Researcher: The target is the MTTase N-terminal domain of the ribosomal protein uS12 methylthiotransferase RimO from Lawsonia intracellularis.

Target sequence: LRCHAISLGCPKNRVDTERLLGSLGIPLTFIDYPNNADFVFINTCSFIHTAVQESVNTILQLVADVEELSEKPFIIVAGCFVGRYGEKILKKDIPEVDLWLDNKEIESWNEQILLALN

Starting minibinder sequence: PPLTGLEQRILARFKSIIKDFLGGMYEDGKMSKRDLDELKRAVDAMKNSDDVYQVFADAYEEFQ

Predicted structure:
């Protein structure tokens, strides 16, 4: 599977993203753009002063970038942003995201991702 | 420079999301309905995402 991964915030968040995706037990090819990706993974594990703006703008820009593609990637957004502002509001306001992953359920992320990508 | 059509659409969606976050704070009892309405009007008046975020950040600091 081809994955476009976006990690917001600090270098630790990038390492955590790579470790998570590497633990899925499926062959992944990481690509630099959402074009031709099977899925996009956005990790939002930073809640400093601008984290809300950065998270929302990154998600909305990605949604806009893939809007015109004939084969849209499956869009996964994970991290502290999801838990803080609530999946209910986020699903209503950004219905283009296919899977929201709350940090409180981090131990089940692998299972949820594998199930959704099937 | 003026916002492109895409940037205007993203700003409008960002405003909508921020207003819903403020609505959540109101539903949690953290502000009055009058405060919520004033903040939503302030969000709508902003012309870029930095200023929209600043409305939210100030409200979060004041009302959390």
């Amino acid at each position: 599977l081809r994955c476009h991964a976006i990690s917001l915030g600090c270098p630790k968040n990038r390492v955590d993203t790579e470790r998570l995706l590497g633990s899925l037990g499926i062959p992944l090819t990481f690509i630099d753009y959402p074009n031709n990706a099977d899925f996009v993974f956005i990790n939002t594990c930073s809640f400093i002063h601008t984290a809300v703006q950065e998270s929302v703008n990154t998600i909305l820009q990605l949604v806009a970038d893939v809007e015109e593609l004939s084969e849209k990637p499956f869009i996964i957004v994970a991290g502290c942003f999801v838990g803080r502002y609530g999946e209910k509001i986020l699903k209503k306001d950004i219905p283009e995201v296919d899977l929201w992953l709350d940090n409180k359920e981090i131990e089940s992320w692998n299972e949820q991702i594998l199930l959704a990508l099937n | 420079p003026p916002l492109t059509g895409l940037e205007q659409r993203i700003l409008a969606r960002f405003k909508s999301i921020i207003k819903d976050f403020l609505g959540g704070m109101y539903e949690d009892g953290k502000m009055s309905k009058r405060d919520l309405d004033e903040l939503k009007r302030a969000v709508d008046a902003m012309k870029n995402s930095d200023d929209v975020y600043q409305v939210f950040a100030d409200a979060y600091e004041e009302f959390q």

Modeller: All structures and outcomes here are computed rather than measured, so they are plausible but unverified predictions.

Researcher: What does R13T/D50Y do to the starting design?

Modeller: Predicted affinity is about the same, so the start remains the running best. In binder helix 1, Arg13 lies against target Leu60, hydrogen-bonds to the Asp93 backbone and forms a salt bridge with Glu96. Threonine gives up the polar links and packs against target Val56, Leu60 and Ile94. In helix 3, Tyr50 only grazes target Gln53, where Asp50 made a hydrogen bond. The binder shifts, and new packing may offset the losses.

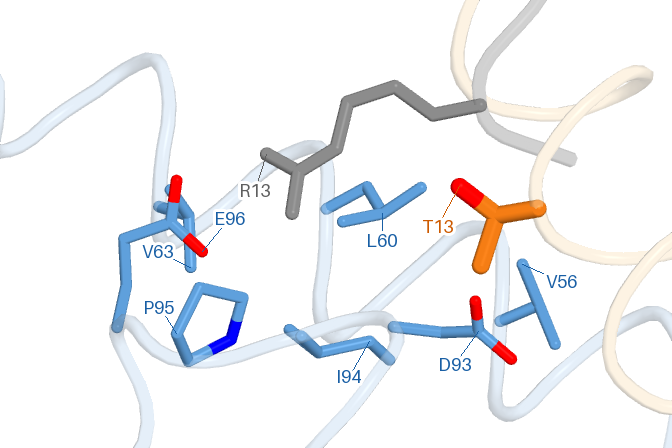
R13T, with the old side chain gray, the new one orange and target residues blue, including Leu60, Asp93 and Glu96. Throughout, dashed lines are the polar contacts of just the one model drawn; the text counts only contacts that most of the models share.

Researcher: What about D20G/D50Y?

Modeller: This mutant is predicted to bind far worse and cannot be placed reliably on the target. It removes the salt bridge from Asp20, in binder helix 1, to target Lys92, along with the aspartate that bonds to target Gln53. Glycine also tends to destabilize helices, which may add to the cost.

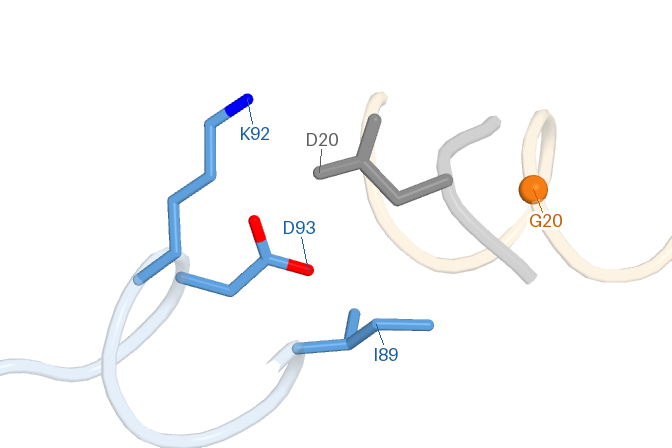
D20G beside target Ile89, Lys92 and Asp93.

Researcher: How does F21M/S49N fare?

Modeller: The modelled interaction gets weaker. Phe21, in binder helix 1, rests against target Tyr85, Ile89 and Leu90, while Ser49, in helix 3, hydrogen-bonds to target Gln53. Flexible methionine may fill that hydrophobic patch less well than a ring, but the mutant's placement is uncertain and either mutation could be responsible.

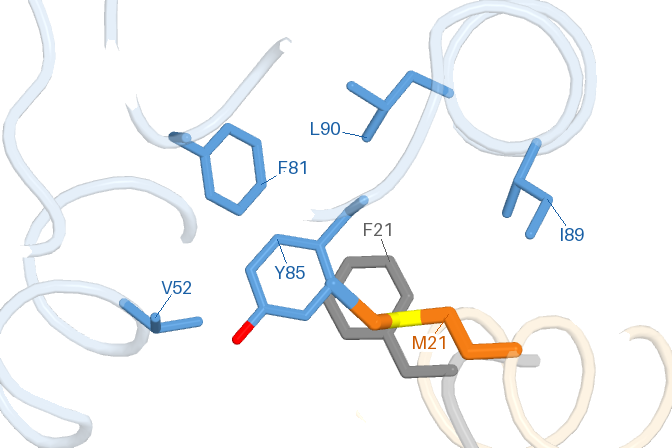
F21M with target Tyr85, Ile89 and Leu90.

Researcher: And F21L/S49T, at the same positions?

Modeller: Predicted affinity is lower. Binder Leu21 still reaches target Tyr85 but misses Ile89 and Leu90, and binder Thr49 merely brushes target Gln53 and Asn57. Binder Tyr53 also loses some packing. A smaller side chain at 21 plausibly leaves the patch underfilled, though the lost hydrogen bond at 49 may matter too.

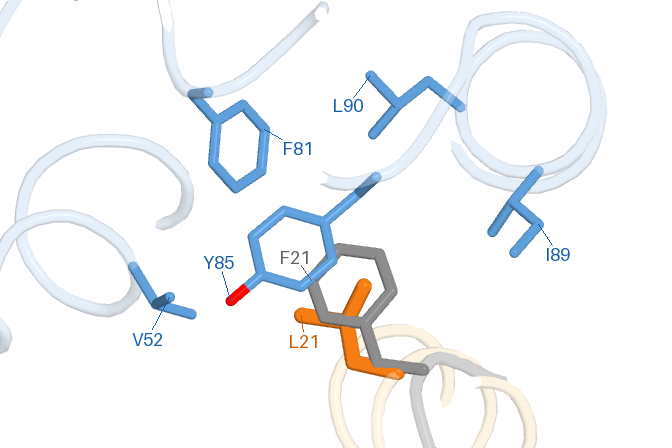
F21L with target Tyr85, Ile89 and Leu90.

Researcher: What happens with D20K/S49N?

Modeller: The modelled interface deteriorates sharply, leaving no trustworthy arrangement to inspect. Lysine puts a positive charge where binder Asp20 paired with target Lys92, so repulsion is one possible cause. S49N also replaces the serine that bonds to target Gln53, and its share cannot be separated.

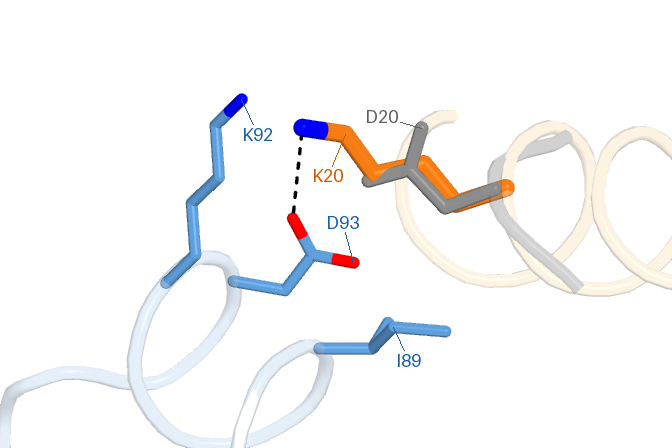
D20K near target Ile89, Lys92 and Asp93.

Researcher: What does D20S do alone?

Modeller: It is predicted to diminish binding, so the start is still the running best. Binder Ser20 hydrogen-bonds to target Asp93 and removes the close approach of like charges there, but the salt bridge to target Lys92 is gone. Although other contacts rearrange too, this single mutation suggests that the bridge is worth more than the repulsion costs.

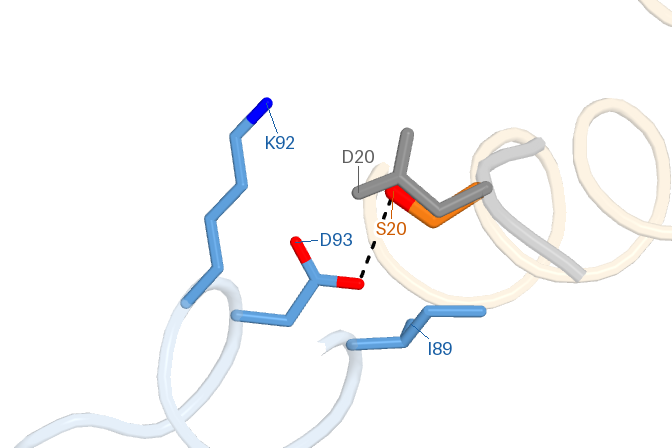
D20S near target Ile89, Lys92 and Asp93.

Researcher: How about I10M/F14L/D50S?

Modeller: This mutant is predicted to bind better and becomes the running best. Yet each mutated position loses contact. In helix 1, Met10 drops isoleucine's packing against target Leu60 and Gln61, and Leu14 only skims target Val56, where phenylalanine lay against Gln53 and Val56. Binder Ser50 lacks the bond to target Gln53. Meanwhile, binder Tyr53 moves from target His49 to Val56 and Asn57, hydrogen-bonding to the latter. That repositioning may explain the gain, but no single mutation can be credited.

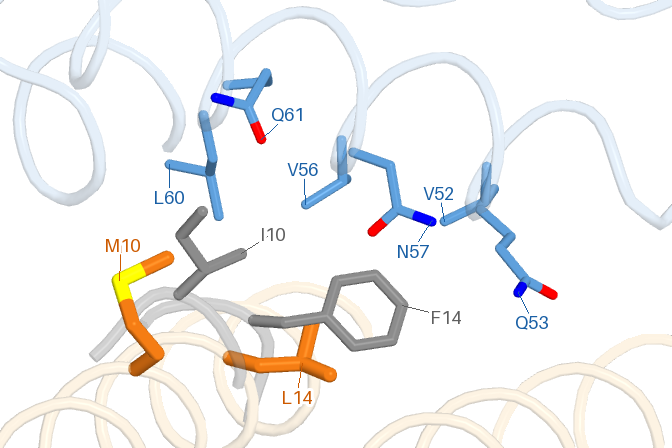
F14L and I10M facing target Gln53, Val56, Leu60 and Gln61.

Researcher: What does L6R do on that background?

Modeller: It is predicted to boost binding and is carried forward. Leu6, early in binder helix 1, has no stable partner on the target. Arginine lies against target Ala64 and forms a salt bridge with Asp65. Its length and positive charge appear to suit this acidic edge of the site.

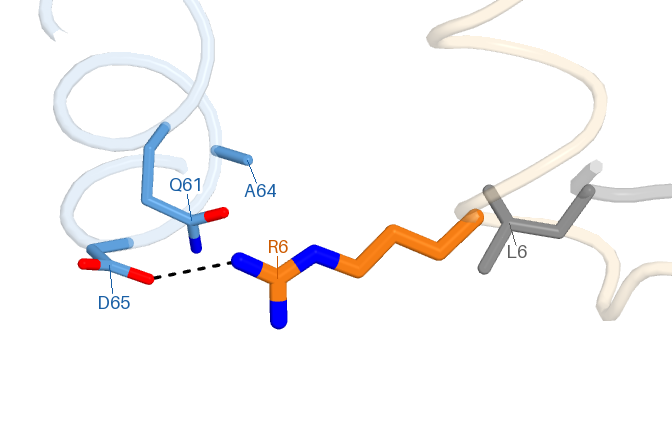
L6R with target Gln61, Ala64 and Asp65.

Researcher: And Q54R/Y60R, in helix 3?

Modeller: Predicted affinity hardly moves, and neither mutation is kept. Binder position 54 makes no lasting contact before or after. Binder Tyr60 touches target His49 and hydrogen-bonds to Arg84, whereas arginine loses both links and sits near that positive charge. The contacts do not explain why this costs so little.

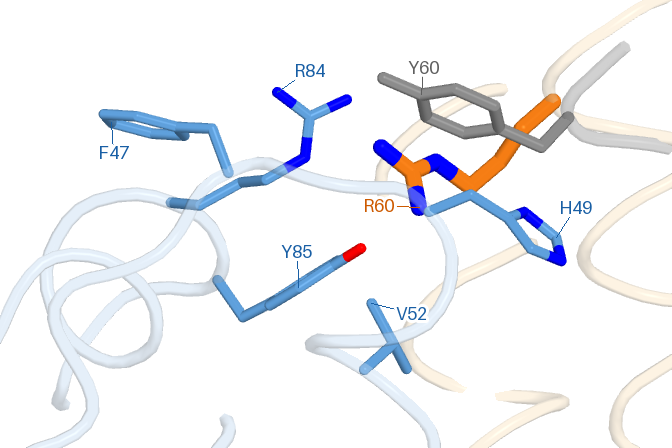
Y60R near target His49, Arg84 and Tyr85.

Researcher: What comes of L14T/S16Q, in helix 1?

Modeller: The modelled interface improves, making this the running best. Binder Thr14, like the leucine before it, scarcely touches target Leu60, and binder Gln16 grazes target Asp93 much as serine did. The gains lie elsewhere: binder Met10 now meets target Gln61, and binder Ile17 meets target Val56. The pair may act indirectly, by letting the helix settle differently.

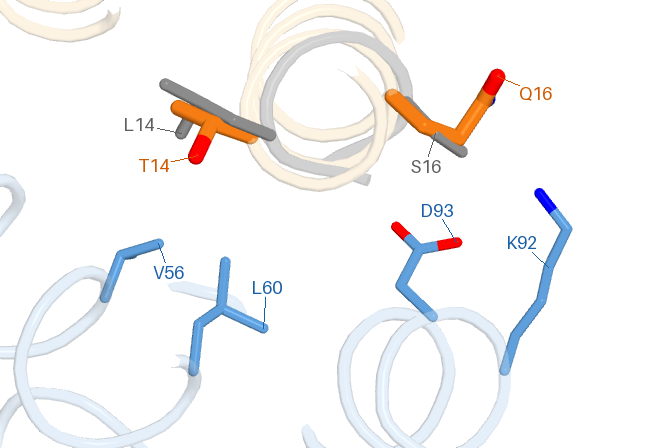
L14T and S16Q with target Val56, Leu60, Lys92 and Asp93.

Researcher: What if S50D puts the aspartate back?

Modeller: The modelled interaction is essentially unchanged, so the running best keeps serine. Binder Asp50 hydrogen-bonds to target Gln53, which serine only brushes, and binder Arg9 gains a salt bridge to target Glu67. Polar contacts must compete with water, which may be why these add so little.

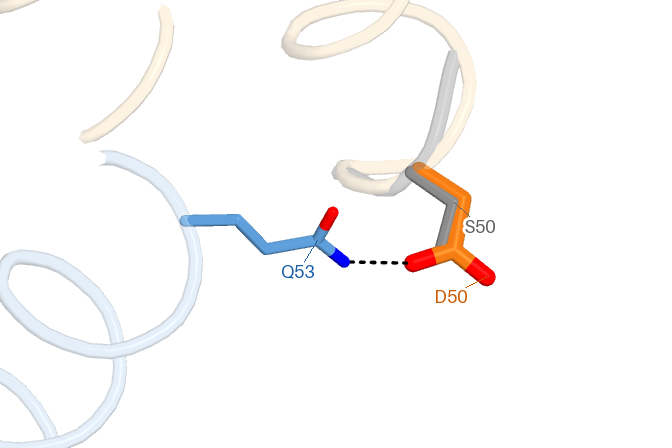
S50D beside target Gln53.

Researcher: How does M10L/A12E/D37E compare?

Modeller: It is predicted to bind about equally well and is set aside. Binder Leu10 keeps methionine's contact with target Leu60 but loses Gln61, which binder Arg6 now hydrogen-bonds to. Positions 12, in helix 1, and 37, in helix 2, have no persistent target contact in either form, consistent with the flat result.

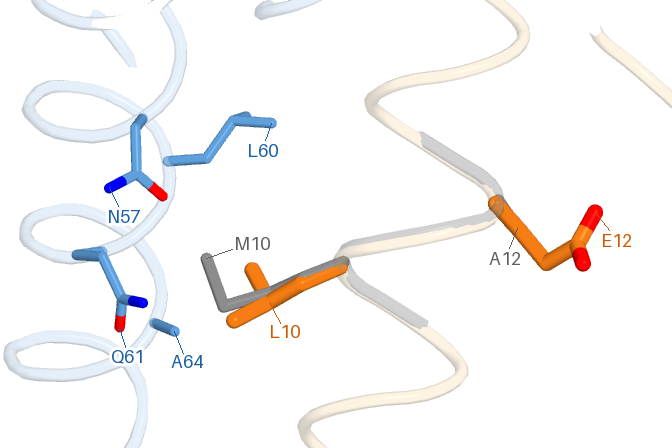
M10L and A12E with target Asn57, Leu60, Gln61 and Ala64.

Researcher: And M10I/S50D?

Modeller: Predicted affinity is slightly higher, so both starting residues return to the running best. Binder Ile10 packs against target Leu60 but, unlike methionine, not Gln61, which bonds to binder Arg6. Binder Asp50 regains its bond to target Gln53, and binder Tyr53 bonds to the backbone of target Asn57. Since S50D alone is neutral, the small gain probably comes from isoleucine or from the combination.

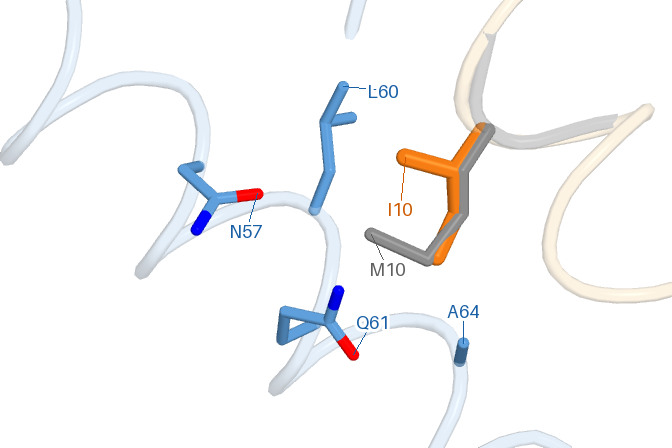
M10I with target Asn57, Leu60, Gln61 and Ala64.

Researcher: What is the effect of M46Q/Y60K?

Modeller: The modelled interaction gets slightly stronger, and both mutations are carried forward. Position 46, in a binder loop, has no steady partner on the target as either residue. Binder Lys60 gives up tyrosine's packing against target His49 and approaches the like charge of Arg84. These contacts do not account for the improvement.

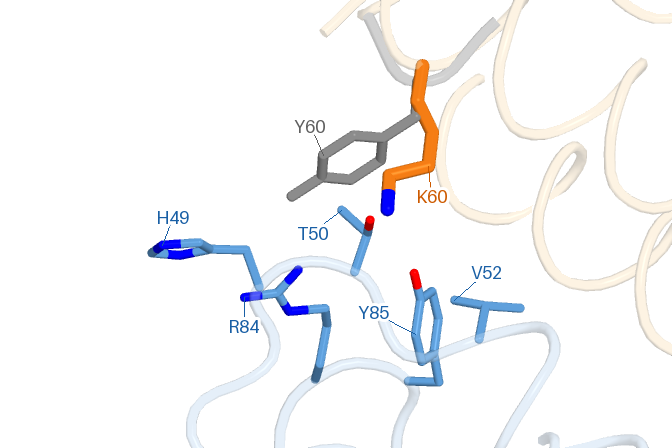
Y60K near target His49, Arg84 and Tyr85.

Researcher: What does D20R/Y53S do?

Modeller: It is predicted to diminish binding greatly and is dropped. Binder Arg20 pairs with target Asp93 instead of Lys92. Binder Ser53 still touches target Gln53 and bonds to Asn57, but lacks the ring that covered Val52 and Val56. Binder Phe21 also loses target Ile89 and Leu90, and binder Ile10 loses target Leu60. New salt bridges, here and elsewhere, apparently cannot replace that hydrophobic packing.

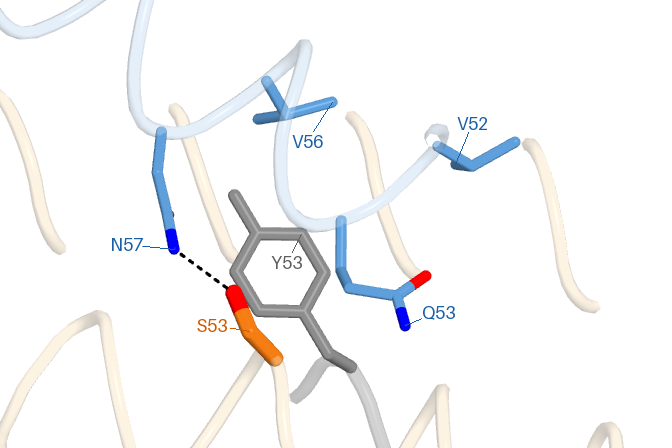
Y53S with target Val52, Gln53, Val56 and Asn57.

Researcher: How about R6L/I17W?

Modeller: Predicted affinity is far lower, with no dependable bound structure, so the running best stands. Leucine cannot make binder Arg6's polar links to target Gln61 and Asp65. Ile17, in binder helix 1, fits among target Val56, Leu60, Asp93 and Ile94, where tryptophan may be too bulky. Both mutations could contribute.

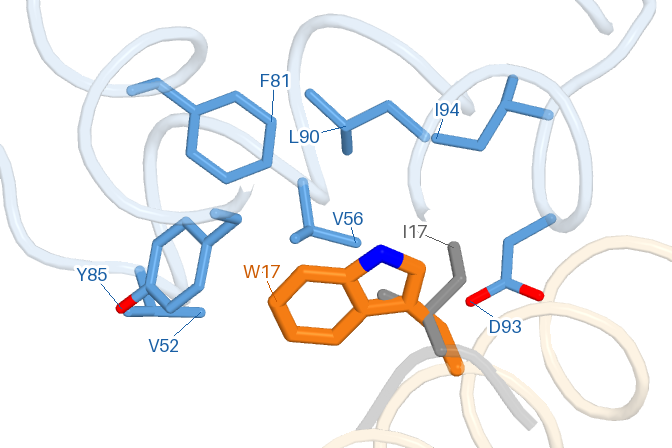
I17W with target Val56, Leu90, Asp93 and Ile94.

Researcher: And R13I/F21Y/K60F?

Modeller: This mutant is predicted to bind much worse and is not kept. Its position on the target is too uncertain to read new contacts. Isoleucine cannot reproduce binder Arg13's polar links to target Asp93 and Glu96. Tyrosine adds a hydroxyl to a ring surrounded by target Val52, Phe81, Tyr85, Ile89 and Leu90, where burying it could be costly. Phenylalanine replaces the lysine near target Arg84. The three effects cannot be disentangled.

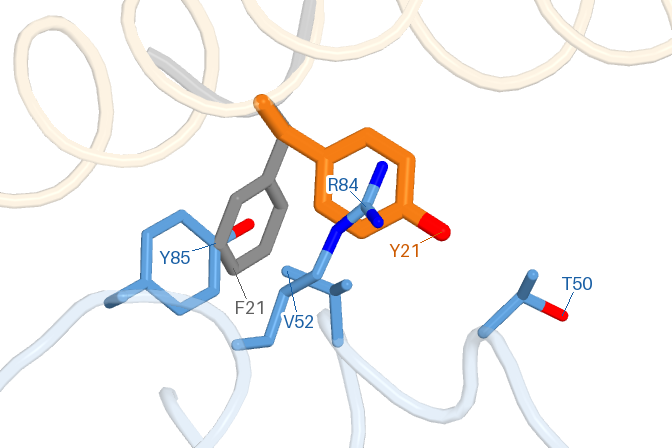
F21Y, with the old binder laid onto the new pose, near target Thr50, Val52, Arg84 and Tyr85.

Researcher: Which design is best overall?

Modeller: The one that differs from the start by L6R/F14T/S16Q/M46Q/Y60K. It is predicted to bind far better than the start, and its interface is modelled with confidence.

Its sequence: PPLTGREQRILARTKQIIKDFLGGMYEDGKMSKRDLDELKRAVDAQKNSDDVYQVFADAKEEFQ

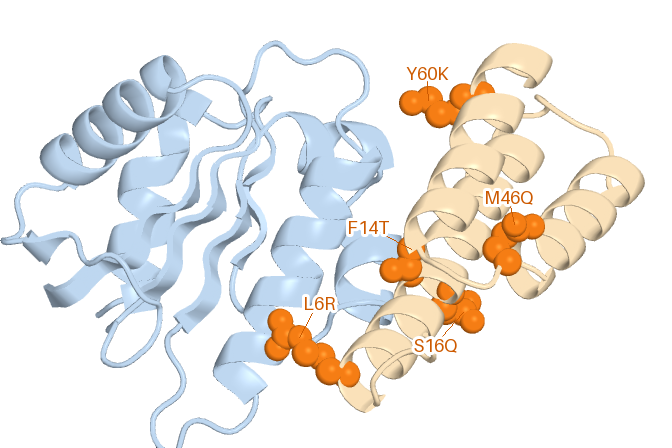
The whole final complex, with the target pale blue, the binder pale orange and side chains that differ from the start as orange spheres.

Researcher: What does this target want from a binder?

Modeller: The predictions favor a hydrophobic center with matched charges around it. Aliphatic side chains suit binder positions 10 and 17: both isoleucines cover target Leu60, and Ile17 also reaches target Val56 and Ile94. Aromatic rings supply the rest, with binder Phe21 in the patch around target Tyr85 and Leu90, binder Tyr53 over target Val52 and Val56, and binder Phe56 against target Val52 and Tyr85.

At the edges, single mutations support arginine at binder position 6, facing target Asp65, and aspartate at 20, facing target Lys92. Binder Arg13 and Asp50 add polar links but can be replaced together at little predicted cost. Binder positions 14 and 60 do not appear to need rings.

The predictions argue against giving up the acid at 20. They also disfavor mutants that remove the ring at 21 or 53, add a hydroxyl at 21 or enlarge 17, though each of those changes comes with other mutations. Extra salt bridges look like a poor trade when they come at the expense of the central packing.